Student: The target is a DUF1858 domain-containing protein from Anaerolineales, possibly just one domain of it.

Target sequence: MIQPTITSEMTVFDVLDQVPGAIELFQQHGVNPTGECAFFTRQIRLKDTPERCHVVDLDKLILKLNVAIHEKDVADK

Starting nanobody, numbered sequentially along its chain: DVQLQASGGGSVQAGGSLRLSCVASQNGVFSGLPGWYRQVPGSQRERVALIYRGATNYAGSVEGRFTISRDNAKNSIYLQMNNLKPEDSAVYYCRAFPGGDYWGQGTQVTVSS

Structure prediction before any mutation:
């Protein structure tokens, strides 16, 4: 099955490292990297964040993360 | 080899509607982050709509007027375009991404005032 570049299997840490502005997107969806989830970012995958970090609407978060990292792909087309 | 075939473009008066279709040659192609983009000559190609599972994303200029949908059984995505405006005139491209970066050939939409 084809997957987006940022997938639910990636850790929160890897996403924060790869996606500029990801902190703001996480905050918009309920994740605060300075709170309880900050201790688990290397262990917590995006798919775990609704239960562990109270993320609201994980599919929308994943979509926004992918928009953020792919915004420039089409500029030269 | 994945091929995307876009269709449904045409000429319509402002306020009209069109529905674009994009069919993939293989199953599962639209399970990632498929969507629609558009380009007018001399400008960069711009994102129009994306769909991921149950979530959608639209360019601000089309939000409320355009709707992206997916039918996995038909290996297809669609773009329903309502209340079309002359500034919507462009070539519309479907894209299947990122499991290979595949683009359709484009379908022209022309909206006359």

Tutor: All structures and binding effects here are computed predictions, and none is an experimental measurement.

Student: The first candidate changes the binder's Gly54 to Asp and Ala55 to Phe, both in CDR2. How does it fare?

Tutor: The pair is predicted to be very harmful. In the starting design, Gly54 grazes the target's Asp59, and Ala55 nestles against its Asp59, Lys60 and Leu63. The candidate has no reliable placement on the target. Charge repulsion from Asp54 and crowding from Phe55 are both plausible, but their effects cannot be separated.

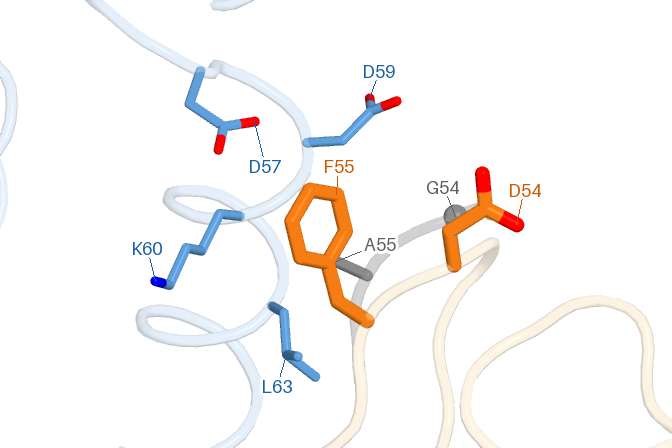
Gly54 to Asp and Ala55 to Phe near the target's Asp59, Lys60 and Leu63, with old side chains gray, new ones orange and target residues blue. Throughout, dashed lines are the polar contacts of just the one model drawn; the text goes by what most predictions agree on, which may be fewer bonds.

Student: What about Ala55 to Ile alone?

Tutor: That is also predicted to be very harmful, with no dependable binding arrangement. Alanine's methyl group lies close against the target's helix, so there is probably too little room for isoleucine.

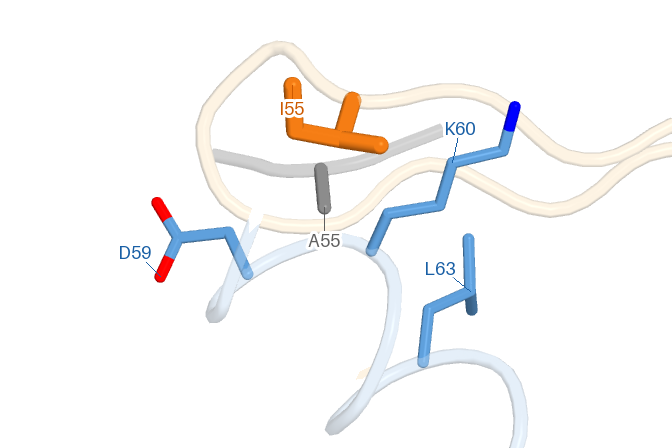
Ala55 to Ile beside the target's Asp59, Lys60 and Leu63.

Student: And Leu50 to Ser, also in CDR2?

Tutor: It is predicted to be harmless, though it brings no gain. Leu50 rests on the target's Leu63, whereas serine only brushes Leu63 and Val67. The binder's Arg47 picks up contact with Val67, which may offset the lost hydrophobic surface. The starting design stays the parent, the best so far on which mutations are made.

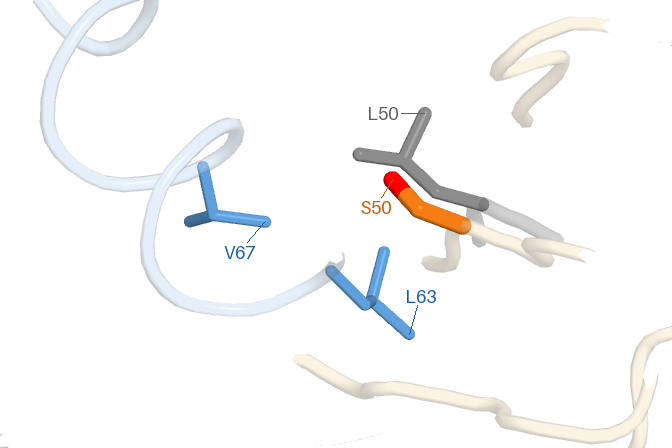
Leu50 to Ser with the target's Leu63 and Val67.

Student: How does Ala55 to Val do?

Tutor: Valine is predicted to be harmful, though less so than isoleucine. Alanine's fit against the target's Asp59, Lys60 and Leu63 again gives way to an uncertain placement. Even a small branched side chain seems too much here.

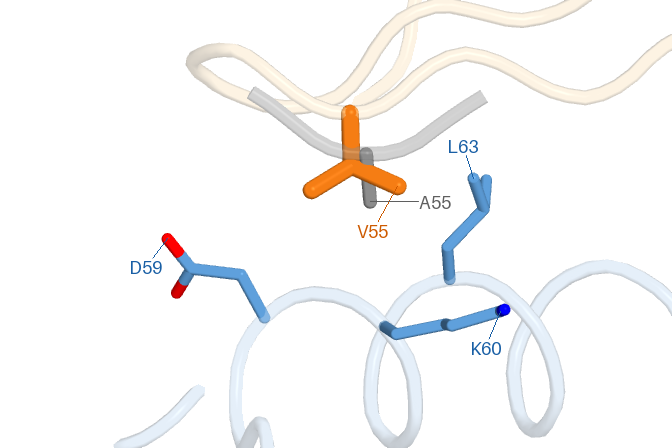
Ala55 to Val beside the target's Asp59, Lys60 and Leu63.

Student: Next come Leu33 to Ile in CDR1 and Asn57 to Leu in CDR2.

Tutor: Together they are predicted to be helpful, and this candidate becomes the parent. Ile33 keeps leucine's contacts with the target's Leu63 and Asn66 and also reaches Pro4. Leu57 lies against Leu63 as asparagine does, but offers it a nonpolar partner. Either change could improve the hydrophobic fit, so neither gets the credit alone.

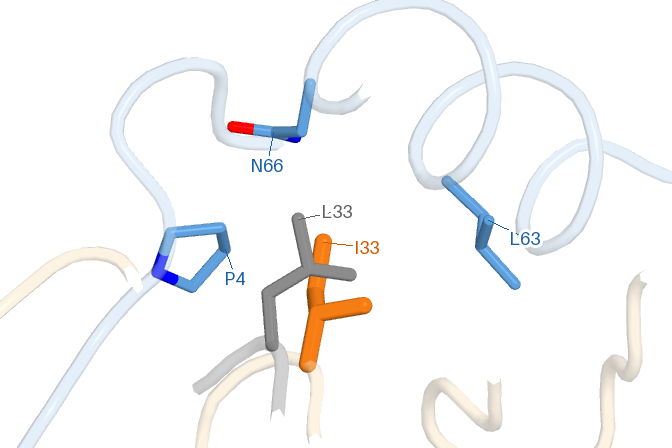
Leu33 to Ile among the target's Pro4, Leu63 and Asn66.

Student: What happens with Tyr52 to Lys in CDR2?

Tutor: This mutation is predicted to be very harmful. The tyrosine sits against the target's Pro4, Asp59, Ile62 and Leu63, and with lysine no trustworthy complex emerges. A flexible, charged chain probably cannot replace a broad ring on this mostly nonpolar patch, even with an aspartate nearby.

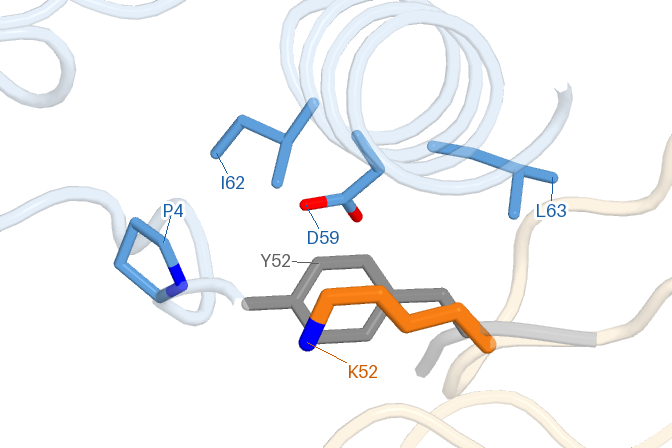
Tyr52 to Lys with the target's Pro4, Asp59, Ile62 and Leu63.

Student: Suppose we combine Thr56 to Ser in CDR2 with Phe97 to Met in CDR3.

Tutor: The combination is predicted to be harmless, about level with the parent, which stays. Residue 56 hydrogen bonds to the target's Lys60 through its backbone, and serine preserves that. Methionine leans on the target's His70, as the phenylalanine does.

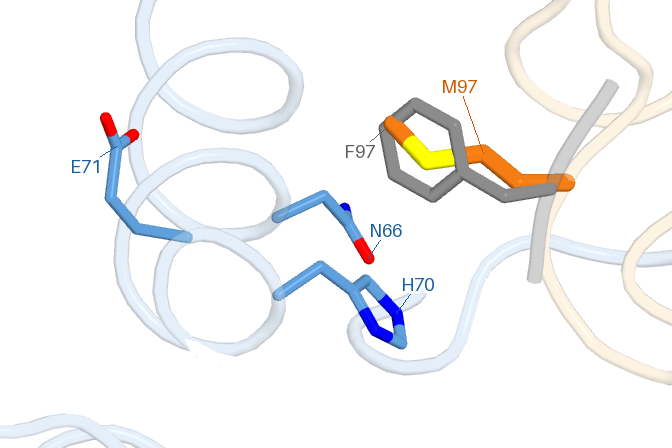
Phe97 to Met near the target's Asn66, His70 and Glu71.

Student: And Arg95 to Asn in CDR3?

Tutor: Asparagine is predicted to be helpful and is carried forward. Arg95 forms a salt bridge with the target's Asp73 in the starting design, but in the parent it merely skims His70. Asn95 has no consistent target contact, while the binder's Phe97 gains one with Val67. Removing a long, underused charged side chain may let the loop settle better.

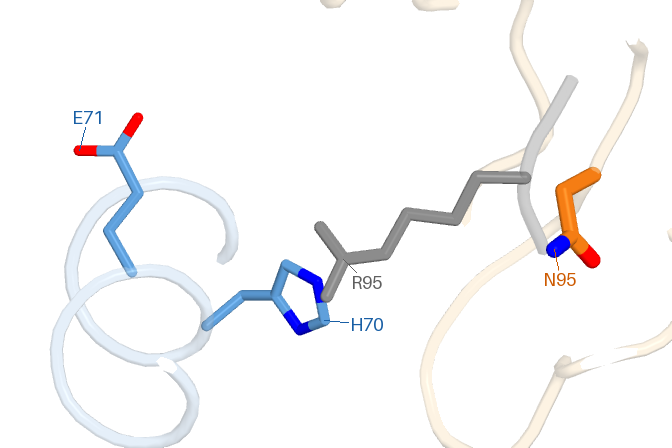
Arg95 to Asn near the target's His70 and Glu71.

Student: What does Pro98 to Gly do in the same loop?

Tutor: It is predicted to be helpful, giving a new parent. Proline presses on the target's Gln3 and Pro4, while glycine only lightly meets the stretch from Ile2 to Thr5. Elsewhere, the binder's Ser31 gains contact with the target's Met1, Tyr37 with Val74, and Gln39 hydrogen bonds to the backbone of Lys77. In exchange, the binder's Arg47 loses a salt bridge to Glu71, and Phe97 leaves Asn66 and Val67. Glycine's flexibility may allow the whole nanobody to reseat.

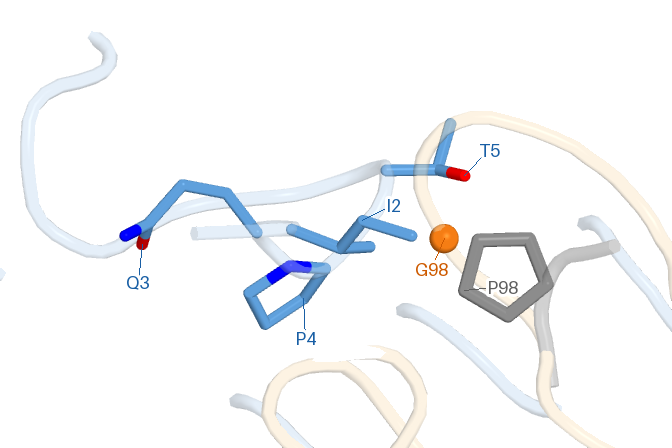
Pro98 to Gly alongside the target's Ile2, Gln3, Pro4 and Thr5.

Student: What about Phe97 to Met by itself on this parent?

Tutor: Here it is predicted to be harmful. The ring now lies against the target's Thr5, Ile69 and His70, whereas methionine meets Asn66, Val67 and His70. The binder's framework also loses contacts, Tyr37 with Val74, and Gln39 and Arg45 with Lys77. The ring may matter more in its new setting, although the earlier methionine candidate also carries Ser56, so the comparison is imperfect.

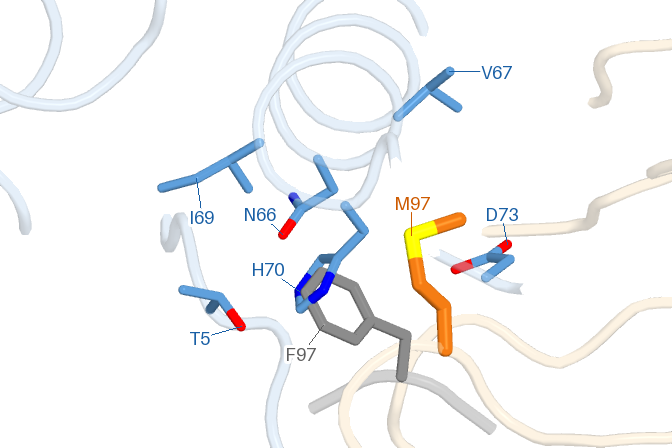
Phe97 to Met with the target's Thr5, Asn66, Val67, Ile69, His70 and Asp73.

Student: And Phe97 to Asp?

Tutor: Aspartate is predicted to be very harmful. The nanobody adopts a different pose, with Asp97 forming a salt bridge to the target's Lys60, away from the ring's site. A small charged group presumably suits the surface around Ile69 poorly, and the new ion pair does not compensate.

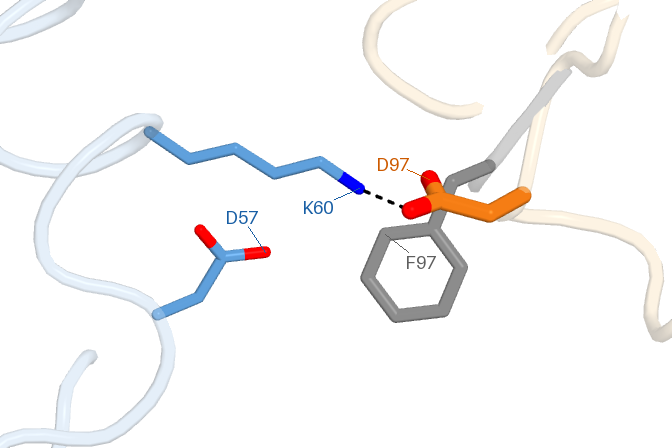
Phe97 to Asp near the target's Asp57 and Lys60, with the old binder laid onto the new pose.

Student: Now take Ile33 to Tyr with Arg53 to Lys in CDR2.

Tutor: These are jointly predicted to be very harmful. Tyr33 keeps the target's Leu63 and Asn66, even hydrogen bonding to the latter, but loses Pro4. Lys53 hardly reaches Asp59, with which arginine forms a salt bridge. The binder's Ser31, Tyr52 and Phe97 also lose Met1, Pro4 and Thr5 respectively, although Arg47 regains Glu71 and Phe97 regains Asn66. Both the lost Asp59 bridge and the looser hold on the target's N-terminus could contribute.

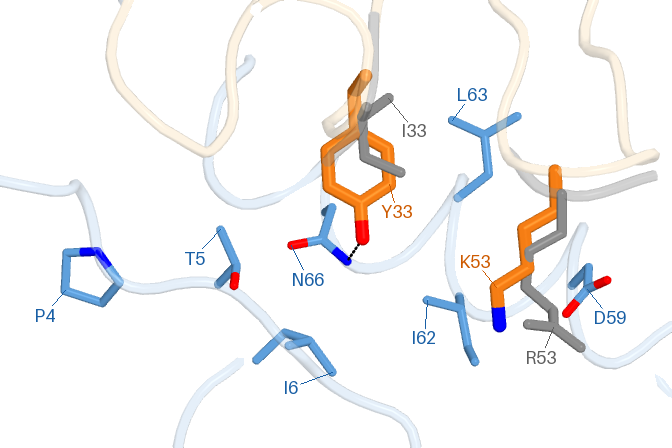
Ile33 to Tyr and Arg53 to Lys with target residues including Pro4, Asp59, Leu63 and Asn66.

Student: How about Thr56 to Leu with Asp101 to Gly in CDR3?

Tutor: This candidate's mutations are predicted to be very harmful, leaving its placement uncertain. In the parent, Thr56 makes the backbone hydrogen bond to the target's Lys60, and Asp101 touches and hydrogen bonds to His70, despite the like charge of Asp73 nearby. Glycine removes that side chain, and leucine might disturb CDR2, so either could be responsible.

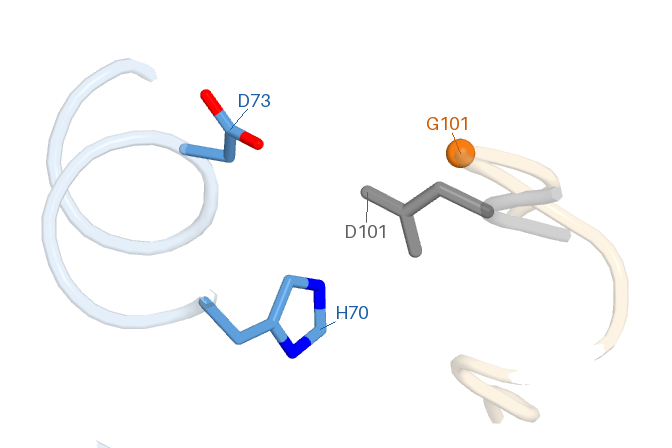
Asp101 to Gly near the target's His70 and Asp73, with the variant laid onto the parent's pose.

Student: What follows from Ile51 to Arg in CDR2?

Tutor: Arginine is predicted to be very harmful. Both residues only graze the target's Leu63, and the binder's Gln39 loses its hydrogen bond to Lys77. These contacts hardly explain so large an effect. Position 51 usually faces into a nanobody's fold, where a long charged chain could unsettle the loop.

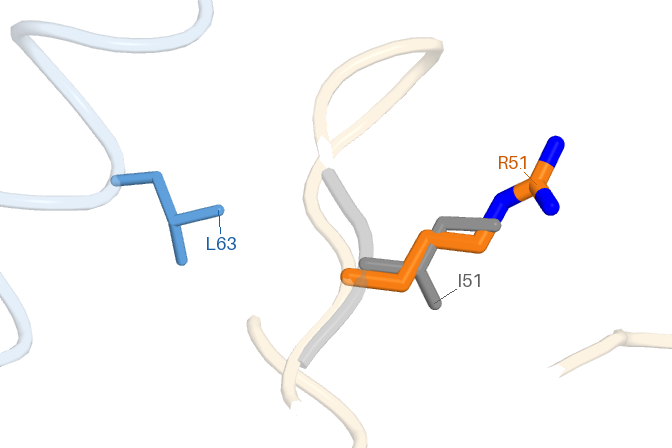
Ile51 to Arg near the target's Leu63.

Student: And Ser31 to Tyr in CDR1, together with Tyr52 to Arg?

Tutor: The two are predicted to be very harmful, with no credible pose. In the parent, Ser31 touches the target's Met1, and Tyr52 covers the patch around Ile62. Losing the ring at 52 is a likely cause, given the lysine result, but Tyr31 may contribute too.

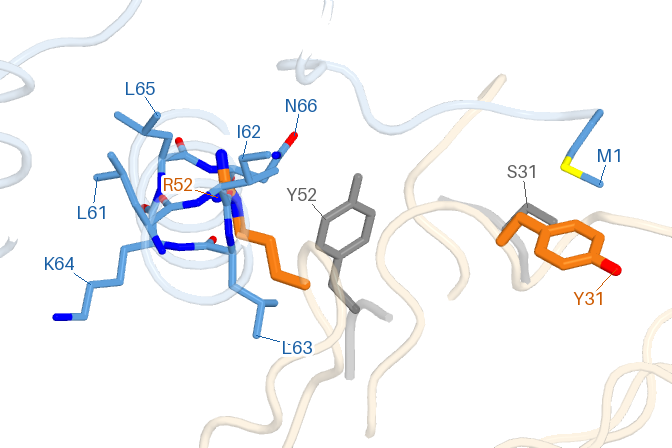
Tyr52 to Arg and Ser31 to Tyr with target residues including Met1, Ile62 and Leu63, the variant laid onto the parent's pose.

Student: What about Gly28 to Asn in CDR1, with Ile51 to Val?

Tutor: They are predicted to be harmless, with no advantage, so the parent stays. Gly28 brushes the target's Ile2, and asparagine brushes Met1 as well, while the binder's Ser31 loses Met1. Val51 stays at the fringe of Leu63, and its nonpolar branching probably preserves isoleucine's role.

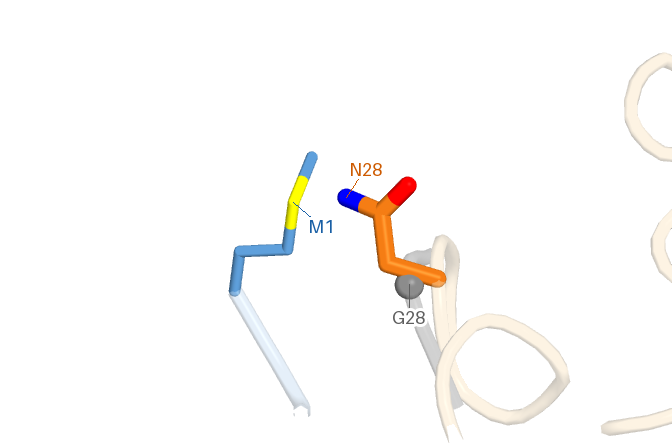
Gly28 to Asn beside the target's Met1.

Student: Which design is best overall?

Tutor: The one carrying Leu33 to Ile, Asn57 to Leu, Arg95 to Asn and Pro98 to Gly. It is predicted to be far better than the start, with a confidently modelled interface.

Its sequence: DVQLQASGGGSVQAGGSLRLSCVASQNGVFSGIPGWYRQVPGSQRERVALIYRGATLYAGSVEGRFTISRDNAKNSIYLQMNNLKPEDSAVYYCNAFGGGDYWGQGTQVTVSS

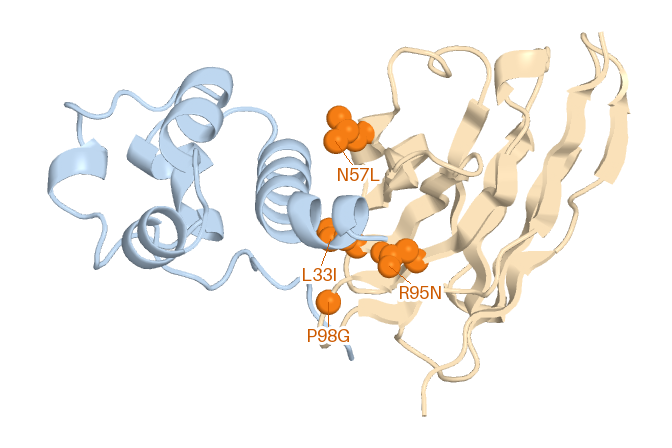
The final complex, with the target pale blue, the binder pale orange and side chains that differ from the start as orange spheres.

Student: So what does this target want from a binder?

Tutor: The predictions favor nonpolar cover for the target's Pro4, Ile62 and Leu63, supplied by the binder's aromatic Tyr52 and aliphatic Ile33, with Leu50 more dispensable. Around them, the preferred design has Arg53 pairing with the target's Asp59, a tiny Ala55 against the helix, and the backbone of residue 56 bonding to Lys60.

In CDR3, they favor a phenylalanine at 97 against the target's Thr5, Ile69 and His70, with a short neutral residue at 95 and glycine at 98. Asp101 supplies a hydrogen bond to His70, while the framework's Tyr37, Gln39, Arg45 and Trp103 hold the target's end around Val74 and Lys77.

They disfavor larger side chains at binder position 55, positive charges at 51 or 52, and aspartate or, in the final setting, methionine at 97.